An arginine on a helix of the target, a cation transporter from Gammaproteobacteria, stood out at this site, where both chains of the starting antibody Fv met it. The target sequence may represent a single domain of the protein.

Target: MNKEPSSPCACSGGNGQQTACASEQASTETTVFHVSNMDCRNEEALVRRTLEGMPGVERLLFDLPQRLLTISHREVSADALEQALNSVGMKAQAFRD

Starting Fv: VH: QVQLVQSGAEVKKPGASVKLSCKASGYDFAWYYINWVRQAPGQGLEWIGRIIPLYGTASYAQKFQGRATLTADESTSTAYMELSSLRSEDTAVYFCARESYIYDALTLEYWGQGTLVTVSS VL: DIQMTQSPSSLSASVGDRVTITCRASQSISSNLNWYQQKPGKAPKLLIYAASSLQSGVPSRFSGSGSGTDFTLTISSLQPEDFATYYCQQDYSDPFTFGQGTKVEIK

Folding the sequences together gives this model.
């Protein structure tokens, strides 16, 4: 069970959702993002709220020390996820490999 | 249900190493941090570090950097903590705990039963 | 590292008493503070998360408050089963850190 964060920190934040175009991708993909300005728990909370509202986002995993975000997703592209993150002020870059 | 089952008690001499295991079940092992926390007799809780099996990477409290090594084996859903150059001050109960996210909190919601490590000559 | 300091280190109280335990962080941690209860020989049990949210299955006599650096755990009417040691823990940044604990003894 997840509950909305109770307080923000001094880190940046904003709300924006961008539903990726429904895609022909039927299988789950995993994409790693480097999010250079994700450096506190309030930014993690903002990212969670932003992405958990997007259809096709299945799981999120955060590593704040390395500023990494891993997303398990289906029927939403890594580019759409990157744009959603950028729209809320996160400097996200998909780790293409 | 989420369950963490830890390996049995260990008795070690100073200078040895110990490797403890924490077998996880009831959830997707790769996607959740496992934290390691110890408690010396009559003392408080001391955070050692945490590992995320998906990356295989860990972070440590400064006190344990260089002595503790956290690893995870996804094929067996088992996390490990190795502590080297043991001293009598390392005598403690060692817990593993699975981290949960709720309302912008990273909670230690599920705990193993603890493993007693005794370091004596 | 963020230091967490609990007060008092121990206390004795009677059944029915209101008990207050404080936790101070060495820097602001927003509301990223959790409270645990530990009974002898057992693993800790989560009571409160995000400073003030009550974990499922925890009696409503437990409550938490605070933000920034100063936090409080309150037991509104102490019961015999509340004999335990209580720990605060910040999850604001690695390394996570615990307070030193507060032992609550029932008179």

All structures and outcomes here were computed, and none was tested in the laboratory. Numbering runs sequentially along each chain, and residues marked heavy or light belong to the antibody, all others to the target. The arginine was R41. Nearby lay helical A45 and R48, and a sheet carrying R59, L61 and T70 faced the heavy chain. Each variant was built on, and compared with, the best design so far, the incumbent.

The first variant changed S to Y at light position 30, N to Y at light 32 and D to S at light 91. Light S30 had grazed N42, light N32 had rested against R41, and light D91 had held R41 by a salt bridge and a backbone hydrogen bond. The set was predicted to boost binding and became the incumbent. Light Y32 packed against and hydrogen-bonded to both R41 and N42, while light Y30 only brushed N42. Light S91 kept the backbone bond without the salt bridge, and heavy L106 lost touch with R41.

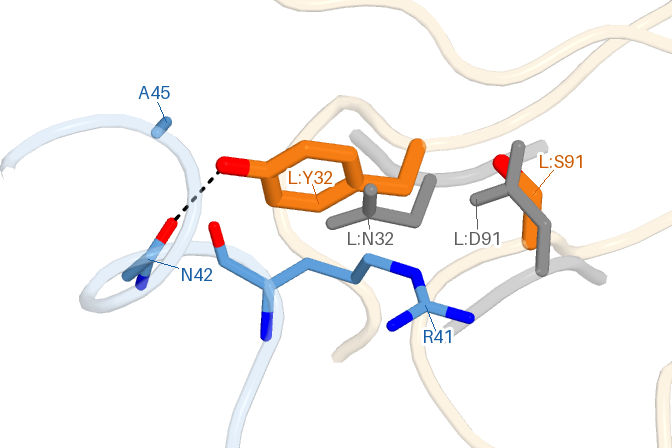
Light N to Y at 32 and D to S at 91 near R41, N42 and A45, with old side chains gray, new ones orange and target residues blue. Throughout, dashed lines are the polar contacts of just the one model drawn; some don't hold up in repeat predictions, and the text doesn't count them.

Changing Y back to N at light position 32 removed the ring lying against R41 and N42. This was expected to hurt, and the tyrosine stayed. Asparagine hardly reached either residue, suggesting that tyrosine's length and broad face mattered here.

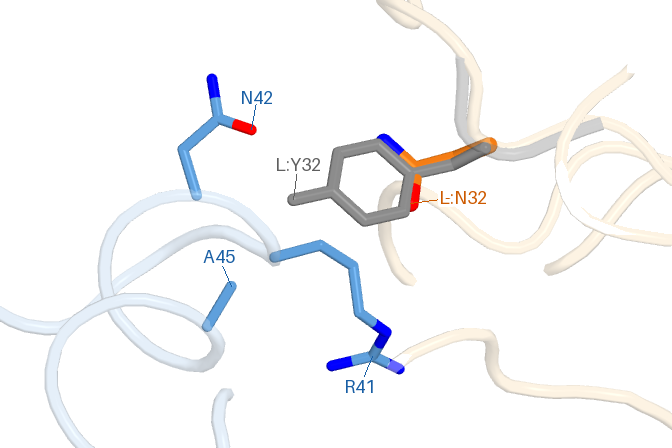
Light Y to N at 32, with R41, N42 and A45.

In CDR-L3, light Y92 lay against C40 and R41. A change of Y to I at that position was predicted to diminish binding sharply and was dropped. No reliable pose emerged. A branched aliphatic side chain may be a poor substitute for a ring beside arginine's flat guanidinium group.

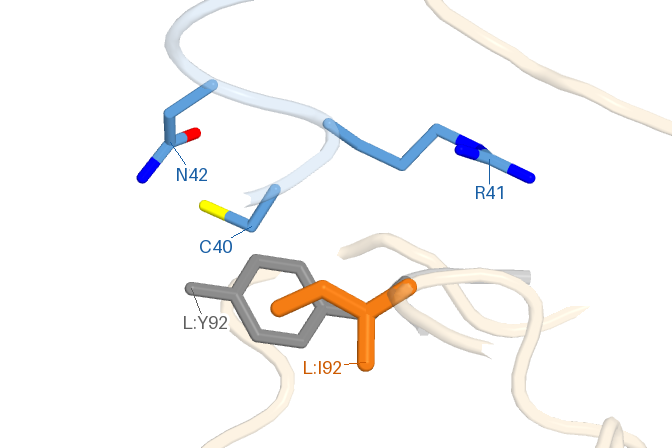
Light Y to I at 92, with C40, R41 and N42.

The next variant paired Y to K at heavy position 101, which packed against R48, with S to V at light 91, whose backbone bonded to R41. Together they were expected to hurt badly, and the incumbent stood. The complex could not be placed with confidence. Lysine might have been repelled by R48, or valine might have crowded R41, but neither was tried alone.

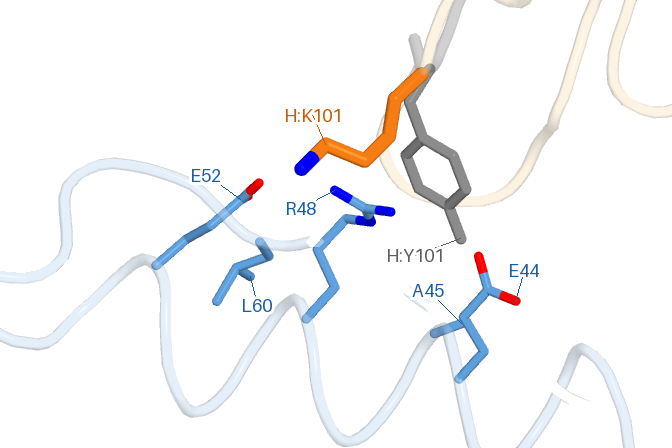
Heavy Y to K at 101, laid onto the earlier pose, with E44, A45 and R48.

In CDR-H2, Y became L at heavy position 55 and A became T at heavy 58. The tyrosine had touched L61 and T70, hydrogen-bonding to the latter, while the alanine had no steady contact. The pair was expected to help and was carried forward. The pose shifted: heavy L55 touched only L61, heavy T57 gained a hydrogen bond to D63, and heavy W31 left L60. Heavy T58 stayed clear of the target. The new seating may have outweighed the lost bond, though neither change could claim the credit.

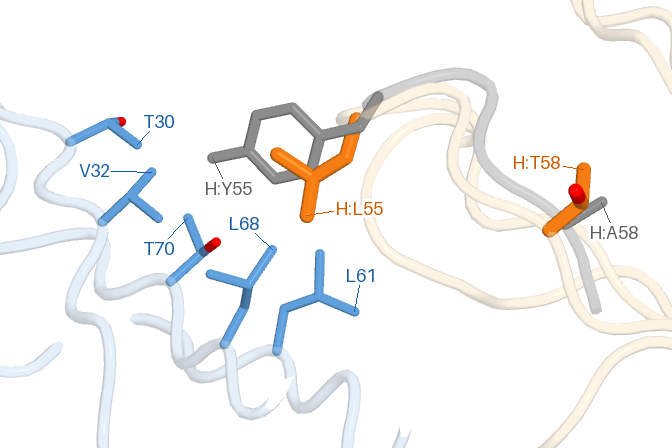
Heavy Y to L at 55 and A to T at 58, with L61, L68 and T70.

Three residues without steady target contacts were then changed: Y to G at heavy position 103, T to V at heavy 107 and I to V at light 29. With a predicted boost to binding, this variant took over as incumbent. Heavy G103 only skimmed R48 and neither valine engaged the target, but heavy Y101 gained a hydrogen bond to E44 and heavy D104 settled against A45. The effect was probably indirect, perhaps through the shape of CDR-H3.

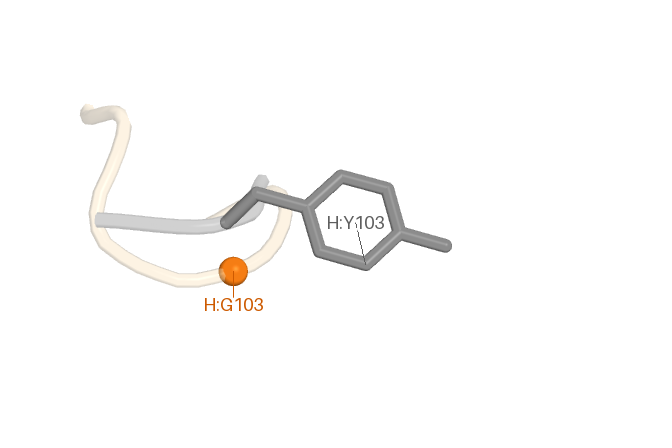
Heavy Y to G at 103, with no target residue close enough to draw.

Light P95 likewise had no lasting contact. Changing P to A at this position was expected to help, and the alanine was kept. It made no contact itself, but the light S93 backbone bonded to R41, light D94 packed against P65 and heavy D104 reached R49. Heavy Y33 lost its packing on L61, and heavy Y101 a hydrogen bond to R48. Removing proline's constraint may have let CDR-L3 fit more closely around R41.

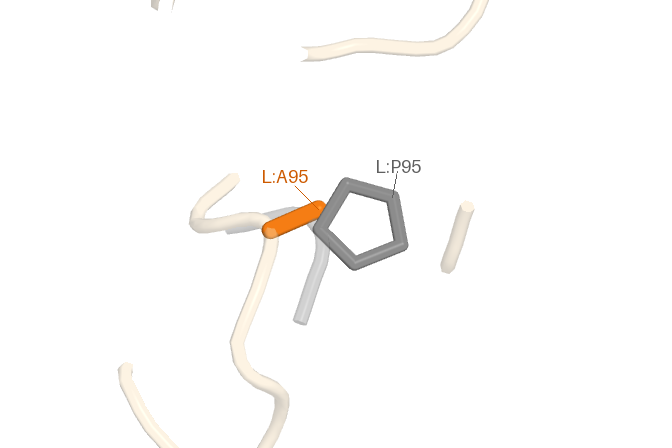
Light P to A at 95, with no target residue close enough to draw.

A change of Y to F at heavy position 101 took the hydroxyl from a residue that bonded to E44 and leaned on R48. Binding was predicted to diminish, so the incumbent remained. Phenylalanine kept only the R48 contact, and heavy D104 came away from A45 and R49, although heavy L55 picked up D63. A bulky ring without its polar anchor may have sat poorly here.

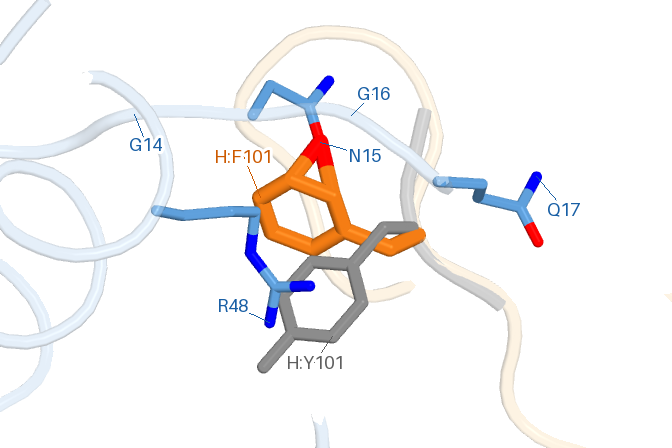
Heavy Y to F at 101, with the old binder laid onto the new pose, near R48 and target residues 14 to 17.

Another variant combined W to L at heavy position 31, L to I at heavy 55 and Y to F at heavy 101. The tryptophan had spread across T30, R59, L60, L61, T70 and S72, the leucine had touched L61, and the tyrosine had met E44 and R48. A large loss of binding was predicted, and the variant was set aside. It yielded no trustworthy pose. Leucine could hardly cover as much sheet as tryptophan, but the other changes clouded that inference.

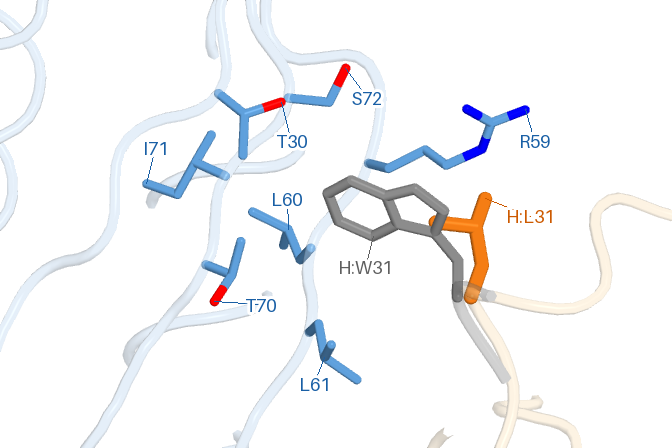
Heavy W to L at 31, laid onto the earlier pose, with T30, R59, L61 and T70.

On the light chain, Y became I at position 30, Y became H at 32 and D became N at 94. The old residues had, respectively, brushed N42, gripped R41 and N42, and formed a salt bridge with R41 while touching P65. These changes were expected to hurt considerably and were not kept. Light I30 still grazed N42, but light H32 lost the bond to the R41 backbone and the packing on N42, and light N94 retained only P65. The heavy chain also lost its E44 and A45 contacts. A looser hold on R41 was a plausible cause.

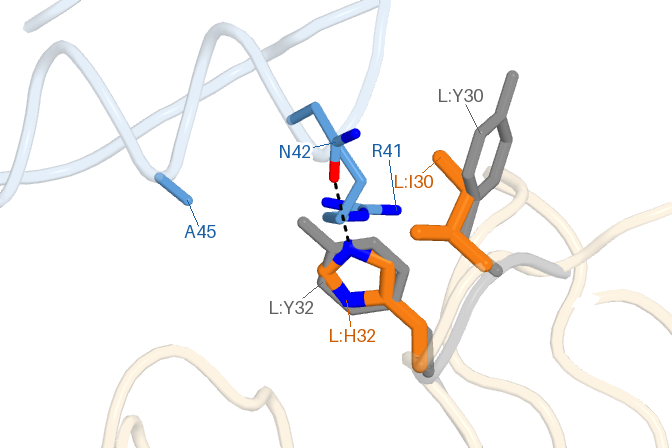
Light Y to H at 32 and Y to I at 30, with R41, N42 and A45.

Next came L to V at heavy position 54, which touched L61, and Y to N at light 92, which packed against C40 and R41 and bonded to R41 through its backbone. The pair was predicted to diminish binding, leaving the incumbent in place. Valine scarcely reached L61, and asparagine kept just the backbone bond. Light D94 bonded to the L64 backbone but approached the like-charged D63, while heavy W31 and T57 shed contacts. Both smaller side chains gave up packing, so either could have contributed.

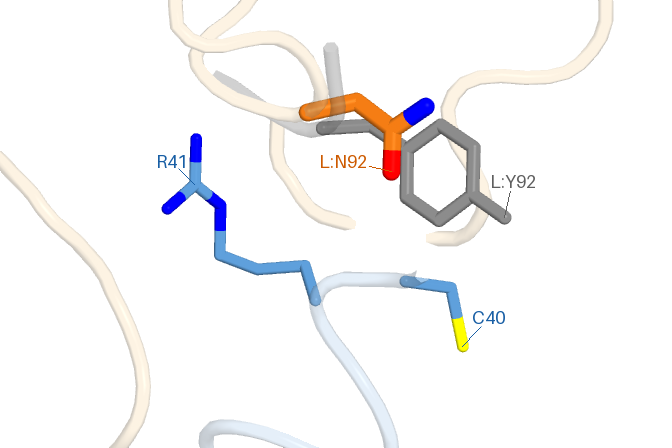
Light Y to N at 92, with C40 and R41.

Two starting residues were restored together, by L to Y at heavy position 55, beside L61, and Y to N at light 32, beside R41 and N42. The reversal was expected to hurt severely and was discarded. With no dependable pose, the contacts could not apportion the blame.

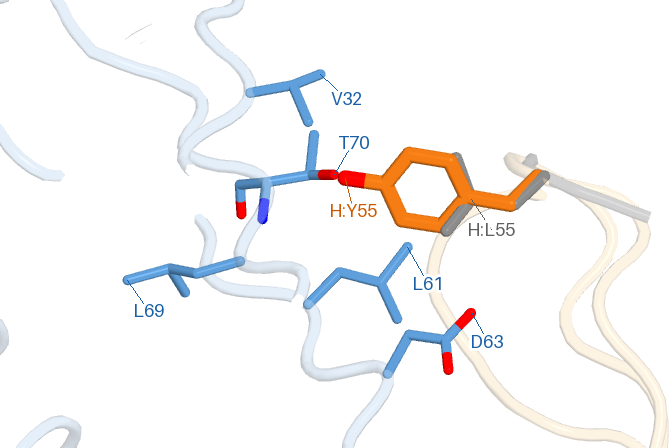
Heavy L to Y at 55, laid onto the earlier pose, with L61, D63 and T70.

Y to N at light position 32 was then tried alone in this incumbent, where the tyrosine still packed against and bonded to R41 and N42. The predicted drop in binding was large, and the tyrosine stayed. Asparagine again made only glancing contact. This change could therefore have accounted for the preceding result without any harm from heavy 55.

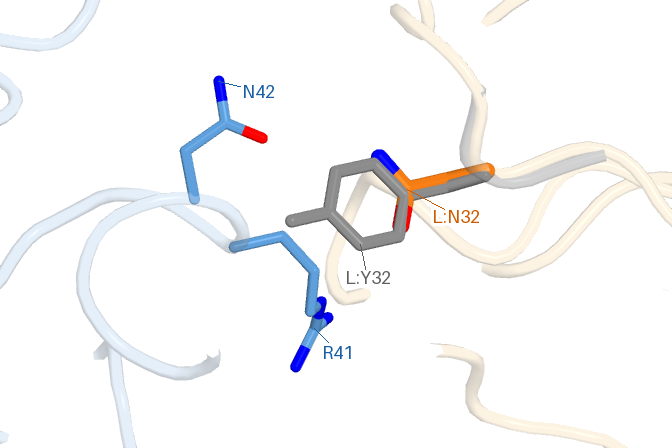
Light Y to N at 32, with the old binder laid onto the new pose, near R41 and N42.

Heavy I52 sat against L61. Changing I to Y there was predicted to diminish binding greatly, and the isoleucine was retained. No convincing pose was found. Several heavy side chains already surrounded L61, so a tyrosine may not have had room.

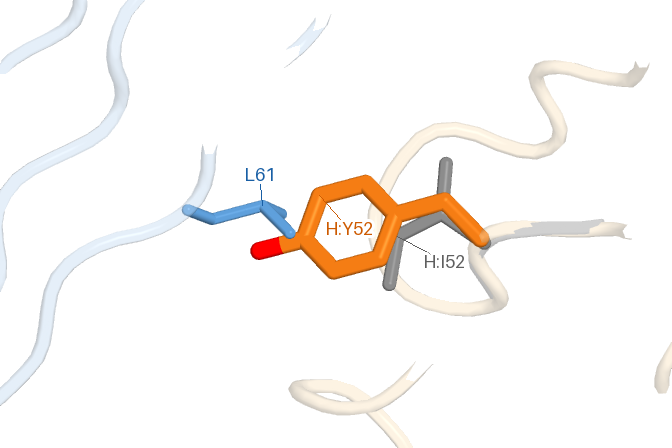
Heavy I to Y at 52, laid onto the earlier pose, with L61.

D to L at light position 94 replaced the residue that paired with R41 and touched P65. It was expected to hurt a great deal and went no further. Leucine packed against L64 and P65, but the salt bridge vanished, as did the light Y92 backbone bond to R41 and heavy contacts with T30 and R49. Extra hydrophobic contact apparently could not replace the charge.

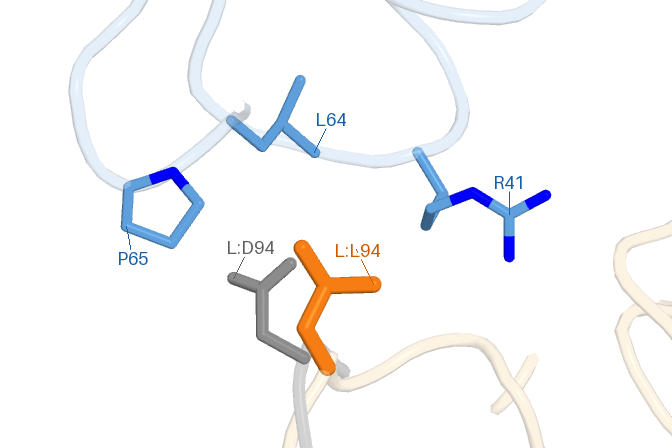
Light D to L at 94, with R41, L64 and P65.

A further variant joined D to E at light position 94, the partner of R41 and P65, with Y to F at heavy 101, the partner of E44 and R48. This was predicted to diminish binding, and the incumbent held. Glutamate preserved the salt bridge and added L64. Phenylalanine lost E44, and heavy D104 left A45 and R49, just as with that change alone, so glutamate was not shown to be harmful.

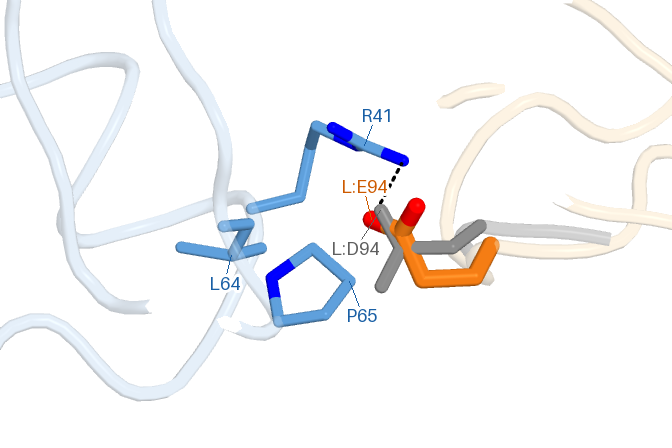
Light D to E at 94, with R41, L64 and P65.

Y to V at heavy position 101 put a small, branched side chain in place of the ring that met E44 and R48. The change was expected to help and gave a new incumbent. Valine packed against R48 without bonding to E44, heavy Y33 regained L61, and heavy D104 lost its packing on R49. The E44 bond was thus dispensable, and its loss alone could not explain phenylalanine's result. A compact residue may have let the neighbors seat better, though the contacts did not settle this.

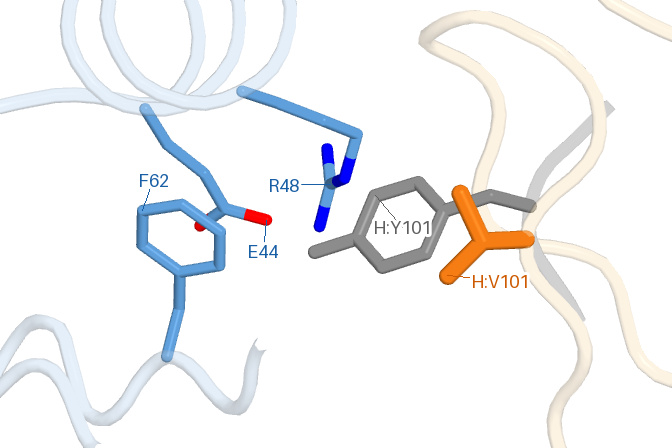
Heavy Y to V at 101, with E44, R48 and F62.

That variant was the best overall, with a confidently modelled interface and much stronger predicted binding than the start. It carried heavy L55, T58, V101, G103 and V107, and light V29, Y30, Y32, S91 and A95.

Final Fv: VH: QVQLVQSGAEVKKPGASVKLSCKASGYDFAWYYINWVRQAPGQGLEWIGRIIPLLGTTSYAQKFQGRATLTADESTSTAYMELSSLRSEDTAVYFCARESVIGDALVLEYWGQGTLVTVSS VL: DIQMTQSPSSLSASVGDRVTITCRASQSVYSYLNWYQQKPGKAPKLLIYAASSLQSGVPSRFSGSGSGTDFTLTISSLQPEDFATYYCQQSYSDAFTFGQGTKVEIK

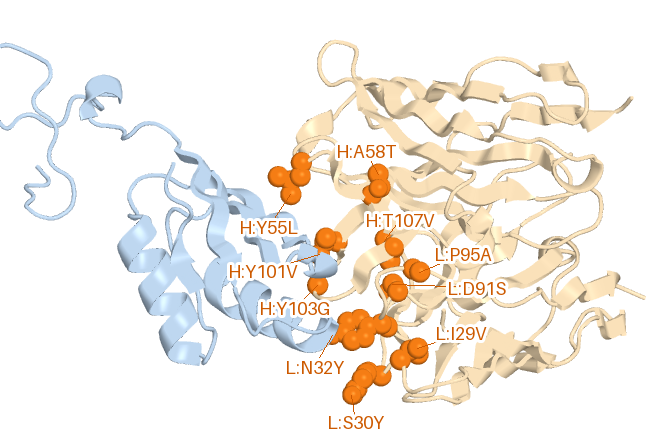
The final complex, with the target pale blue, the binder pale orange and side chains that differ from the start as orange spheres.

The predictions favored enclosing R41 with tyrosines at light 32 and 92, an acid at light 94, and backbone hydrogen bonds from light 91 to 93, with alanine preferred to proline at light 95. On the sheet, the favored design laid heavy W31 across the strands and surrounded L61 with heavy Y33 and aliphatic side chains at heavy 52, 54 and 55. Heavy D28 and D104 formed salt bridges with R59 and R49, and heavy T57 bonded to D63 and Q66, although those three binder positions were never varied. Against R48, valine at heavy 101 was preferred to either tyrosine or phenylalanine. The models argued against replacing the rings around R41 with smaller side chains, removing the charge at light 94, or putting a bulky ring at heavy 52.